# Fitting an antibody to a small carrier domain

The target is a carrier domain-containing protein from an unclassified Parcubacteria group organism: MEIKNKIKEYLEKETQRKIESETENLIEAGVLDSFSMIKLIAYIESELKIPVKMEDLSPDNFNSIVSISKTIESHGKKR

The binder is an antibody Fv, which starts as: VH: QVQLVESGGGVVQPGRSLRLSCASSGFTFSSYAMHWVRQPPGKGLEWVAFIRKDGSIKYYSDSVKGRFTISRDNSKNTVYLQMNSLRAEDTALYYCARPGYGSGSSEPLAYWGQGTLVTVSS VL: EIVLTQSPSSLSASVQDRVTITCRASQVTFGFLAWFQQKPGKAPKLLIYAASKLQSGVPSRFRGSGSGTDFTLTISSLQPEDFATYYCQQQLSPRLTFGGGTKVDIK

Here is the predicted structure of the unmutated complex.
């Protein structure tokens, strides 16, 4: 299953909100906040086995399904 | 070059209404979210309202929720703030602001207008 | 709501001093924090975004650092044009909030 699909399914289940588009801004939609971000990071690290770097947790990298997926895939593939 | 020009401020009595406008130019207005931020004279900045680029999502500070309505007309490159049931504590300079890149509420507010003054007094 | 507490609320400093301003968030904001400078009669000016990234056109003597809940704006050598009020702003909650401001005055 593509990383984008796993992240989308996780966030929809965790927040009980439908994400209509991979490019939708998740913070503006109310899907990502302080609490759901903490849970998402734990999911990425523990279930997807991908480390999340602190410098990656910024608006450019963690605002949509697409941007989150690109950010965490860049760390997994550079090995 | 990005330009934001607020208008519609003035002196009004408590309980009255006022509508602010922010006319924009120099960028593709329909691609950007817009914000209102106010500053009471001699005091700090207070975020007021947010509207998504397509108008489908709006957020308000608790101090104005139920009294103020943000809206936009993308064909006129303008964002509005309808202010109802005005109170003395709404007295402030009202700025509109645009994100520096992208379109969401998480983007830095890089572009600001000059502000329009609203004074609510009897 | 994410409350931002700035300290100090005001300070006095001389030209060429190193100035440090702190911003503490009531919830983790990660790197979703910006710093603004405001001079009297002017609109706020964005200095720092994403906690530590310098906005284009801002002098390199300004530096943002921190993550999580504790953030710092540092001016390494204060210049006459830097006497202003500084605000932090969190950008993680869709209901944005500003800190209360830090006024930097001439000593």
């Amino acid at each position: 299953m593509e990383i984008k699909n796993k992240i989308k399914e996780y966030l929809e289940k965790e927040t009980q909100r439908k994400i209509e588009s991979e490019t939708e801004n998740l913070i503006e939609a109310g899907v990502l906040d302080s609490f759901s971000m903490i849970k998402l990071i734990a999911y990425i690290e523990s279930e997807l086995k991908i480390p999340v770097k602190m410098e990656d947790l910024s608006p450019d990298n963690f605002n949509s399904i697409v941007s989150i997926s690109k950010t965490i895939e860049s760390h997994g593939k550079k090995r | 070059q990005v330009q934001l020009v607020e208008s519609g401020g003035g002196v009004v009595q408590p309980g009255r209404s006022l509508r602010l406008s922010c006319a924009s130019s120099g960028f593709t207005f329909s691609s950007y979210a817009m914000h209102w931020v106010r500053q009471p004279p001699g005091k700090g900045l207070e975020w007021v309202a947010f509207i998504r680029k397509d108008g489908s999502i709006k957020y308000y500070s608790d101090s104005v929720k139920g009294r103020f309505t943000i809206s936009r007309d993308n064909s006129k490159n303008t964002v509005y703030l309808q202010m109802n049931s005005l109170r003395a504590e709404d007295t402030a300079l009202y700025y509109c602001a645009r994100p520096g890149y992208g379109s969401g509420s998480s983007e830095p507010l890089a572009y600001w207008g000059q502000g329009t003054l609203v004074t609510v007094s009897s | 709501e994410i409350v931002l507490t700035q300290s100090p609320s005001s300070l006095s400093a001389s030209v060429q001093d190193r100035v440090t301003i702190t911003c503490r968030a009531s919830q983790v904001t990660f790197g979703f924090l910006a710093w603004f400078q405001q001079k009297p009669g002017k609109a706020p000016k964005l200095l720092i975004y994403a906690a530590s990234k310098l906005q284009s056109g801002v002098p390199s003597r300004f530096r943002g650092s921190g993550s999580g809940t504790d953030f710092t704006l540092t001016i390494s050598s204060l210049q006459p044009e830097d006497f202003a009020t500084y605000y932090c702003q969190q950008q993680l909650s869709p209901r944005l909030t500003f800190g209360g401001g830090t006024k930097v005055d001439i000593k």

Initially, the heavy chain meets the target's Glu24, Glu28 and Ala29, while the light chain covers Ser34 and a hydrophobic patch formed by Met37, Ile38, Ile41 and Leu57. Numbering runs sequentially along each chain, without an antibody scheme. All structures and binding outcomes here come from computation, with nothing measured.

## CDR-H3 and the light-chain loops

Step 1 puts tyrosine in place of heavy-chain Ser105, which has no lasting target contact. Would predicted binding stay the same?

Result: No, it drops sharply, and the complex cannot be modelled reliably. The ring may be too bulky here.

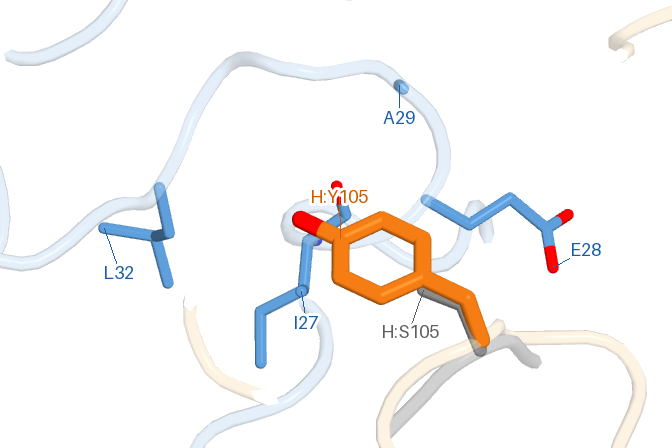
Heavy-chain Ser105 (gray) and its tyrosine replacement (orange), overlaid on the earlier pose by target Ile27, Glu28 and Leu32 (blue). Dashes in these pictures mark polar contacts in a single prediction; the text goes by what most predictions agree on, which may be fewer bonds.

Step 2 puts tyrosine in place of heavy-chain Glu107, which grazes target Asn25 and Pro59, and leucine in place of light-chain Phe30, which rests on the hydrophobic patch. Is predicted binding lower or higher?

Result: Much lower. No dependable pose emerges, and either edit could be responsible.

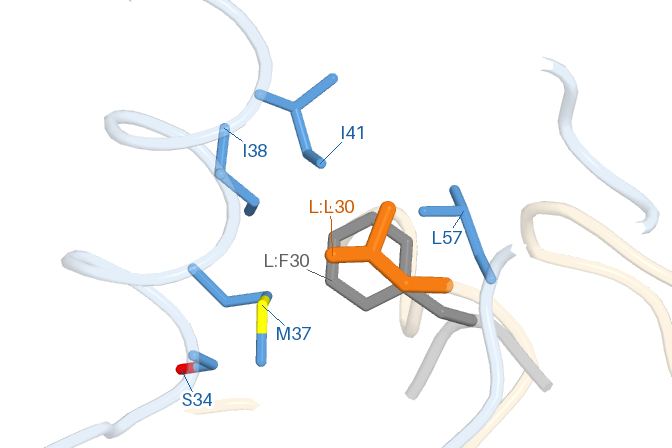
Leucine replacing light-chain Phe30, with target Met37, Ile38, Ile41 and Leu57.

Step 3 puts glutamate in place of heavy-chain Ile57, which lies against target Ala29. Heavy-chain Tyr101 and Gly104, neither in regular contact, become alanine and tyrosine. True or false: predicted binding weakens.

Result: True, severely, and the pose is uncertain. Another acid near target Glu24 and Glu28 is one possible cause.

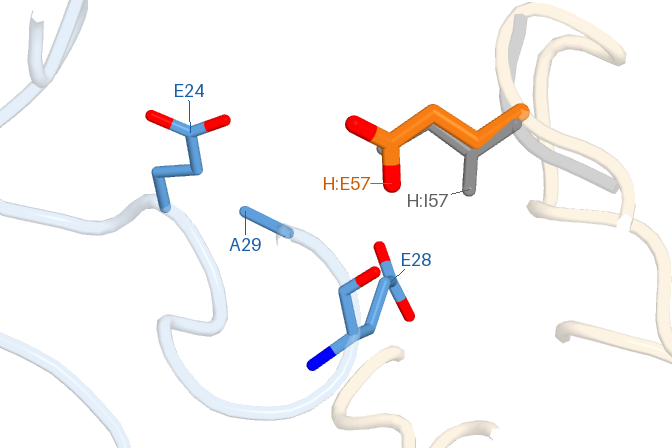
Glutamate replacing heavy-chain Ile57, overlaid on the earlier pose by target Glu24, Glu28 and Ala29.

Step 4 puts aspartate in place of light-chain Gln91, which brushes target Ile27. Help, hindrance or neither for predicted binding?

Result: A large hindrance. The aspartate only skims target Ile27 and Pro59, while light-chain Val28 and Gly31 lose their backbone hydrogen bonds to target Ser34 and Leu57. In this design, the edit seems to unsettle neighbouring CDR-L1.

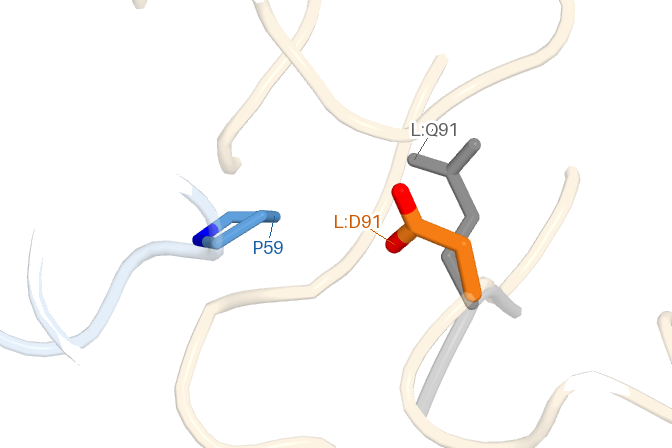
Aspartate replacing light-chain Gln91, with target Pro59.

Step 5 puts lysine in place of heavy-chain Gly104, which stays clear of the target, and leucine in place of light-chain Gly31, which bonds backbone to backbone with target Leu57. Would predicted binding hold level?

Result: No, it rises, making this the current lead. The leucine keeps that hydrogen bond and settles against target Glu55, Leu57 and Ser58. The lysine just reaches target Asp60, and light-chain Gln27 loses its bond to target Ser34. Added packing plausibly helps, though neither edit is tested alone.

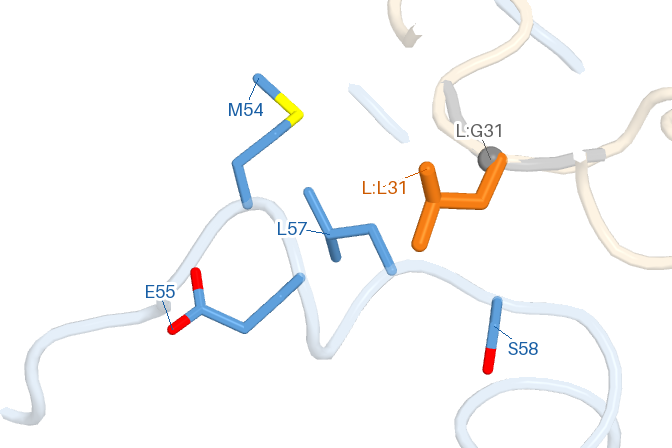
Leucine replacing light-chain Gly31, with target Met54, Glu55, Leu57 and Ser58.

## Around the target's Ser34 and hydrophobic patch

Step 6 puts aspartate in place of light-chain Ser93, which lightly touches target Ile27. Does predicted binding go down or up?

Result: Far down. The aspartate finds no stable partner, and light-chain Val28 loses its bond to target Ser34. Nearby target Asp33 might repel it in this setting.

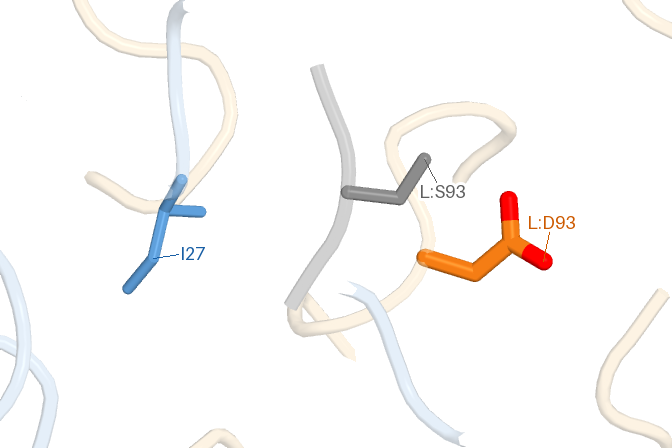
Aspartate replacing light-chain Ser93, with target Ile27.

Step 7 puts aspartate in place of heavy-chain Glu107, now out of contact, and leucine in place of light-chain Phe30, which covers target Met37, Ile41 and Leu57. True or false: the binder is predicted to be weaker.

Result: True. The aspartate makes no contact, and light-chain Gln27 regains its bond to target Ser34. The leucine misses target Ile41, suggesting it is too small to span the patch.

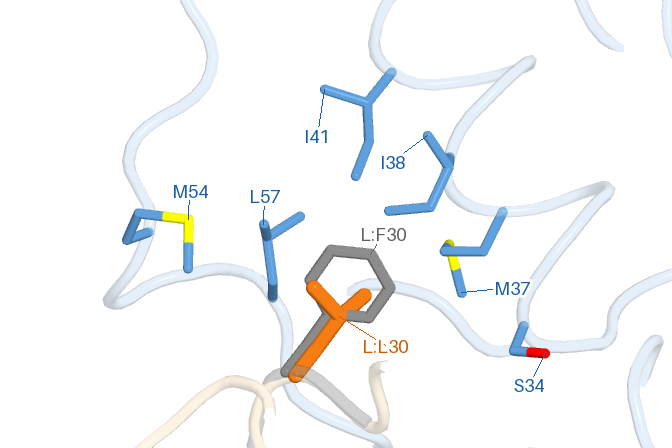
Leucine replacing light-chain Phe30, with target Met37, Ile41 and Leu57.

Step 8 puts arginine in place of light-chain Leu92, which sits against target Asp33 and Ser34. What is the verdict on predicted binding?

Result: A major hindrance, leaving no trustworthy pose. Despite the neighbouring acid, a long, charged side chain probably fits this spot poorly.

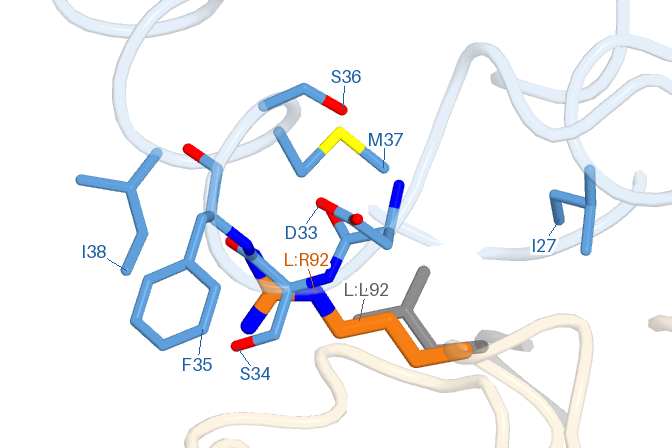
Arginine replacing light-chain Leu92, overlaid on the earlier pose by target Asp33, Ser34 and Met37.

## CDR-L2, the heavy-chain loops and CDR-L3

Step 9 puts alanine in place of light-chain Gln55, which does not engage the target. Would predicted binding remain the same?

Result: No, it increases, and the edit joins the current lead. The alanine makes no contact either, so contacts leave the gain unexplained.

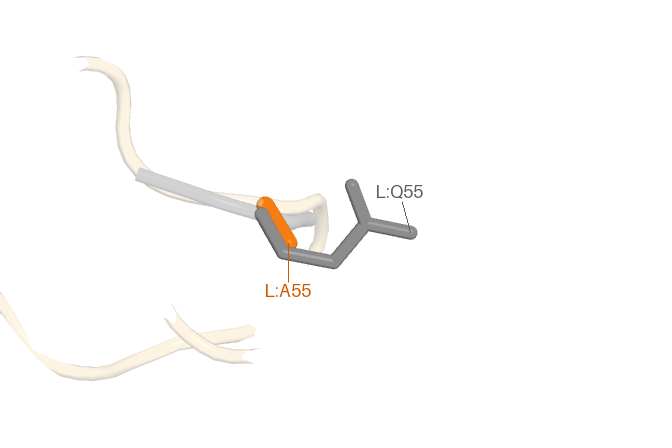
Alanine replacing light-chain Gln55, with no target residue close enough to draw.

Step 10 puts glutamine in place of heavy-chain Tyr101, which now hydrogen-bonds to target Glu28. Is predicted binding lower or higher?

Result: Lower. Glutamine misses that bond, and neighbouring contacts rearrange, with heavy-chain Tyr59 releasing the backbone of target Glu28. Tyrosine's rigid ring likely holds its hydroxyl where it is needed.

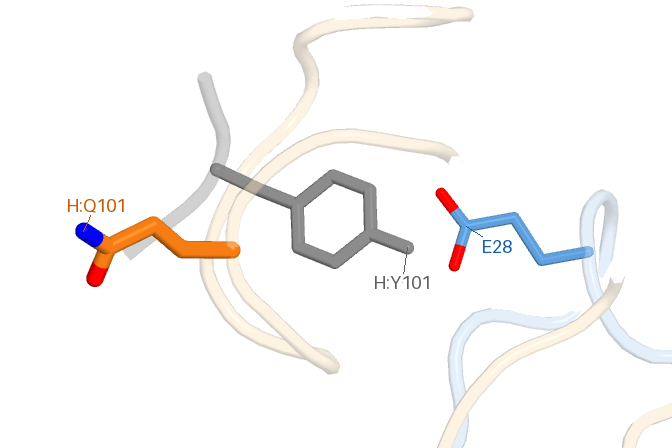
Glutamine replacing heavy-chain Tyr101, with target Glu28.

Step 11 puts aspartate in place of both heavy-chain Ser31, which lies off the interface, and light-chain Ser93, which grazes target Ile27. True or false: predicted binding suffers.

Result: False; it barely shifts, and the current lead stays. Heavy-chain Asp31 remains out of contact. Light-chain Asp93 now hydrogen-bonds to target Ser34 but sits close to target Asp33, so attraction and repulsion may cancel.

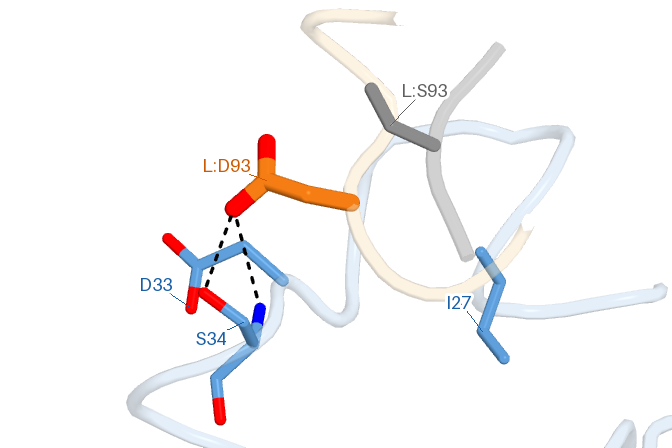
Aspartate replacing light-chain Ser93, with target Ile27, Asp33 and Ser34.

Step 12 puts isoleucine in place of light-chain Thr29, which has no target partner, and aspartate in place of light-chain Gln91 and Ser93. Both brush target Ile27, and Gln91 also skims target Pro59. Help, hindrance or neither for predicted binding?

Result: Neither, really, so the edits are dropped. The new side chains touch little, while hydrogen bonds elsewhere come and go. Each aspartate is very costly alone in an earlier design, so context appears to matter.

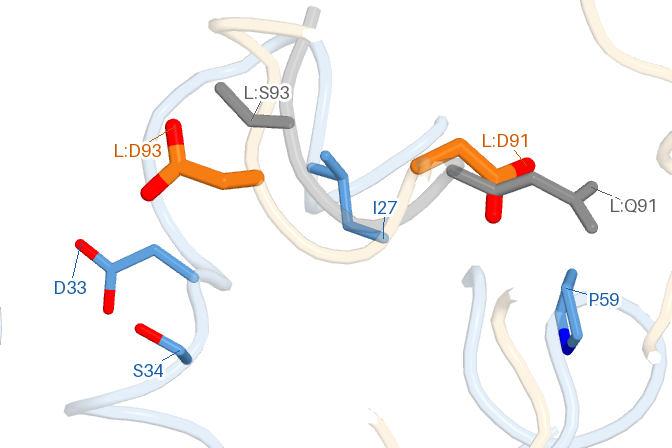
Aspartates replacing light-chain Gln91 and Ser93, with target Ile27, Asp33, Ser34 and Pro59.

## The target's acidic residues and CDR-L1

Step 13 puts serine in place of heavy-chain Lys104, near target Asp60; leucine in place of light-chain Phe30, on the hydrophobic patch; and threonine in place of light-chain Gln91, beside target Ile27 and Pro59. Would predicted binding be unchanged?

Result: No, it decreases. Leucine again falls short of target Ile41, heavy-chain Tyr101 loses its bond to target Glu28, and heavy-chain Glu107 approaches the like-charged target Asp60. Any of these could contribute.

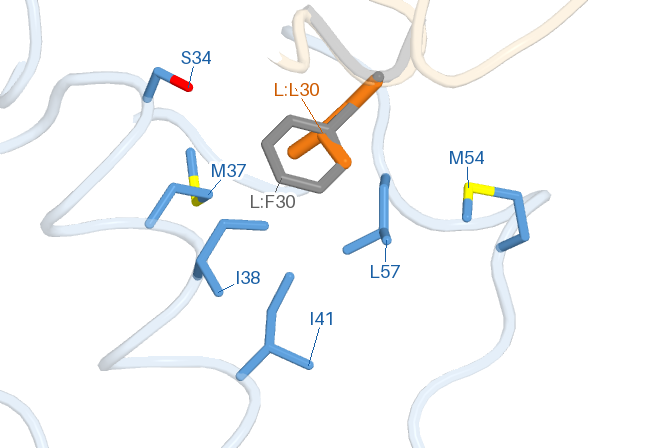
Leucine replacing light-chain Phe30, with target Met37, Ile38, Ile41 and Leu57.

Step 14 puts phenylalanine in place of heavy-chain Arg52, which forms a salt bridge with target Glu24. Does predicted binding fall or rise?

Result: It falls steeply, with no convincing pose. An uncharged ring cannot make that bridge, which probably anchors the heavy chain.

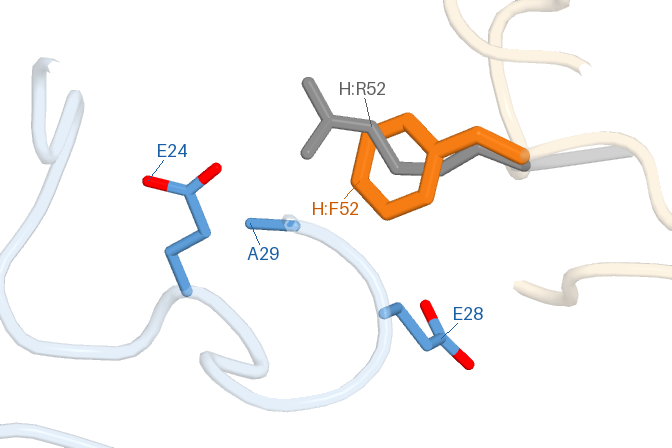
Phenylalanine replacing heavy-chain Arg52, overlaid on the earlier pose by target Glu24, Glu28 and Ala29.

Step 15 puts arginine in place of heavy-chain Tyr101, bonded to target Glu28, and glutamate in place of light-chain Leu31, which lies along target Glu55, Leu57 and Ser58. True or false: predicted binding gets weaker.

Result: True. The arginine forms a salt bridge with target Glu28, but the glutamate retains only target Ser58, giving up the backbone bond to target Leu57. That loss, with shifts in heavy-chain contacts, may outweigh the bridge.

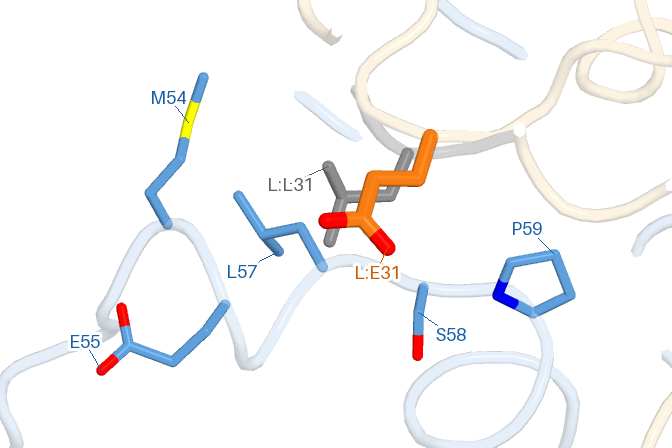
Glutamate replacing light-chain Leu31, with target Glu55, Leu57 and Ser58.

Step 16 puts arginine in place of heavy-chain Leu109, which is out of contact; glutamate in place of light-chain Val28, whose backbone bonds to target Ser34; and aspartate in place of light-chain Gln91, which grazes target Ile27 and Pro59. What is the verdict on predicted binding?

Result: A help, and all three enter the current lead. The arginine pairs with target Asp60, which heavy-chain Ser106 releases. The glutamate keeps the backbone bond and leans on target Ile38, while the aspartate stays peripheral. The salt bridge is a plausible contributor, but no edit is isolated.

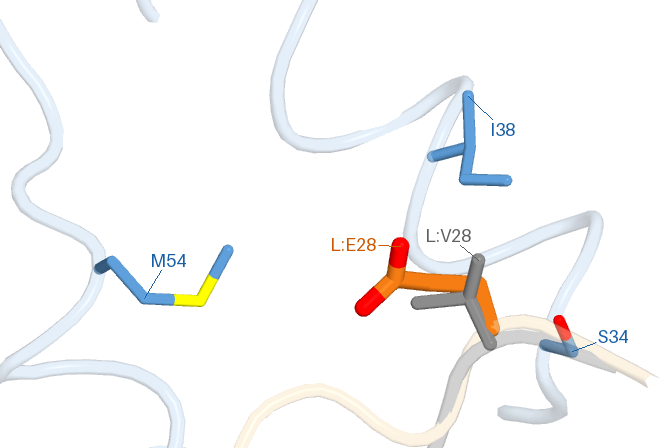
Glutamate replacing light-chain Val28, with target Ser34, Ile38 and Met54.

Step 17 puts leucine in place of heavy-chain Tyr101, bonded to target Glu28; aspartate in place of light-chain Glu28, against target Ser34 and Ile38; and isoleucine in place of light-chain Leu31, now spanning target Met54, Glu55, Leu57 and Ser58. Would predicted binding stay put?

Result: No, it plunges, and the pose becomes unreliable. Losing tyrosine's hydroxyl may matter, as may the shorter acid or isoleucine's branching near the backbone.

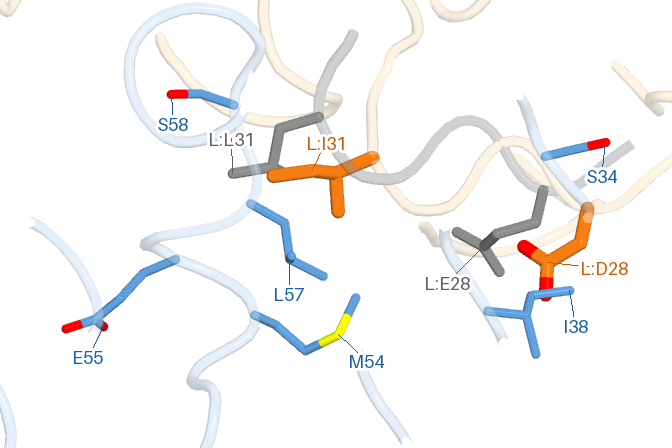
Aspartate and isoleucine replacing light-chain Glu28 and Leu31, with target Ser34, Ile38, Met54 and Leu57.

Step 18 edits the light chain, with isoleucine in place of Gln27, serine in place of Phe32 and phenylalanine in place of Asp91. Phe32 nestles among target Ile27, Met37, Leu57, Ser58 and Pro59; the others touch only lightly. Is predicted binding lower or higher?

Result: Far lower, and the pose moves. The isoleucine skims target Ser34, the serine scarcely reaches target Pro59, and the new phenylalanine rests on that proline. Heavy-chain Tyr59 and Tyr101 lose their bonds to target Glu28. Removing the original ring is the likeliest cause.

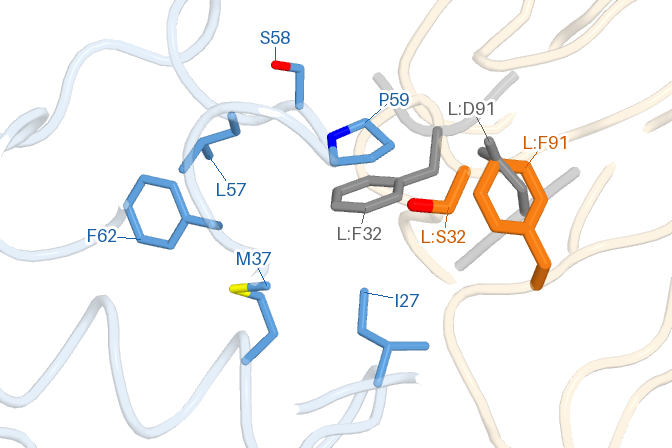
Serine and phenylalanine replacing light-chain Phe32 and Asp91, with target Ile27, Met37, Leu57 and Pro59.

## What this target wants

The best design comes from step 16: VH: QVQLVESGGGVVQPGRSLRLSCASSGFTFSSYAMHWVRQPPGKGLEWVAFIRKDGSIKYYSDSVKGRFTISRDNSKNTVYLQMNSLRAEDTALYYCARPGYGSKSSEPRAYWGQGTLVTVSS VL: EIVLTQSPSSLSASVQDRVTITCRASQETFLFLAWFQQKPGKAPKLLIYAASKLASGVPSRFRGSGSGTDFTLTISSLQPEDFATYYCQQDLSPRLTFGGGTKVDIK

It carries heavy-chain Lys104 and Arg109 and light-chain Glu28, Leu31, Ala55 and Asp91. It is predicted to bind far better than the start, with a confidently modelled interface.

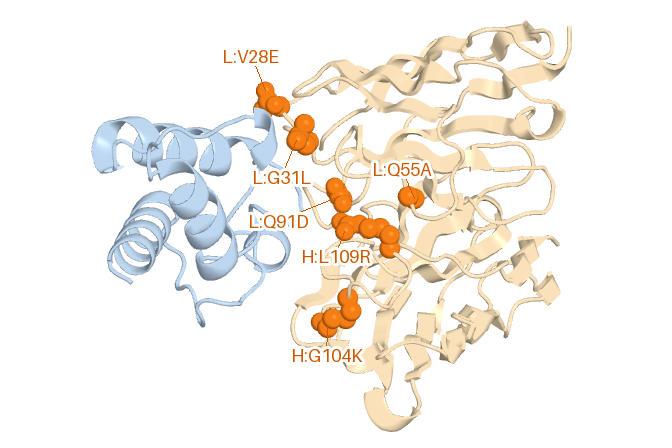
The final complex, with the target pale blue, the binder pale orange and changed side chains as orange spheres.

On the light chain, the predictions favor aromatic rings at positions 30 and 32 over the hydrophobic patch, leucine at 31 and 92, and backbone hydrogen bonds from 28 and 31 to target Ser34 and Leu57. Alanine at 55 helps for reasons the contacts do not reveal.

On the heavy chain, they favor partners for the target's acids: Arg52 for Glu24, Tyr59 and Tyr101 for Glu28, and probably Arg109 for Asp60.

They argue against shrinking the light-chain rings, removing heavy-chain Arg52 or Tyr101, and placing tyrosine at heavy-chain 105 or arginine at light-chain 92. Aspartate at light-chain 91 or 93 is risky, tolerated in some combinations but costly alone.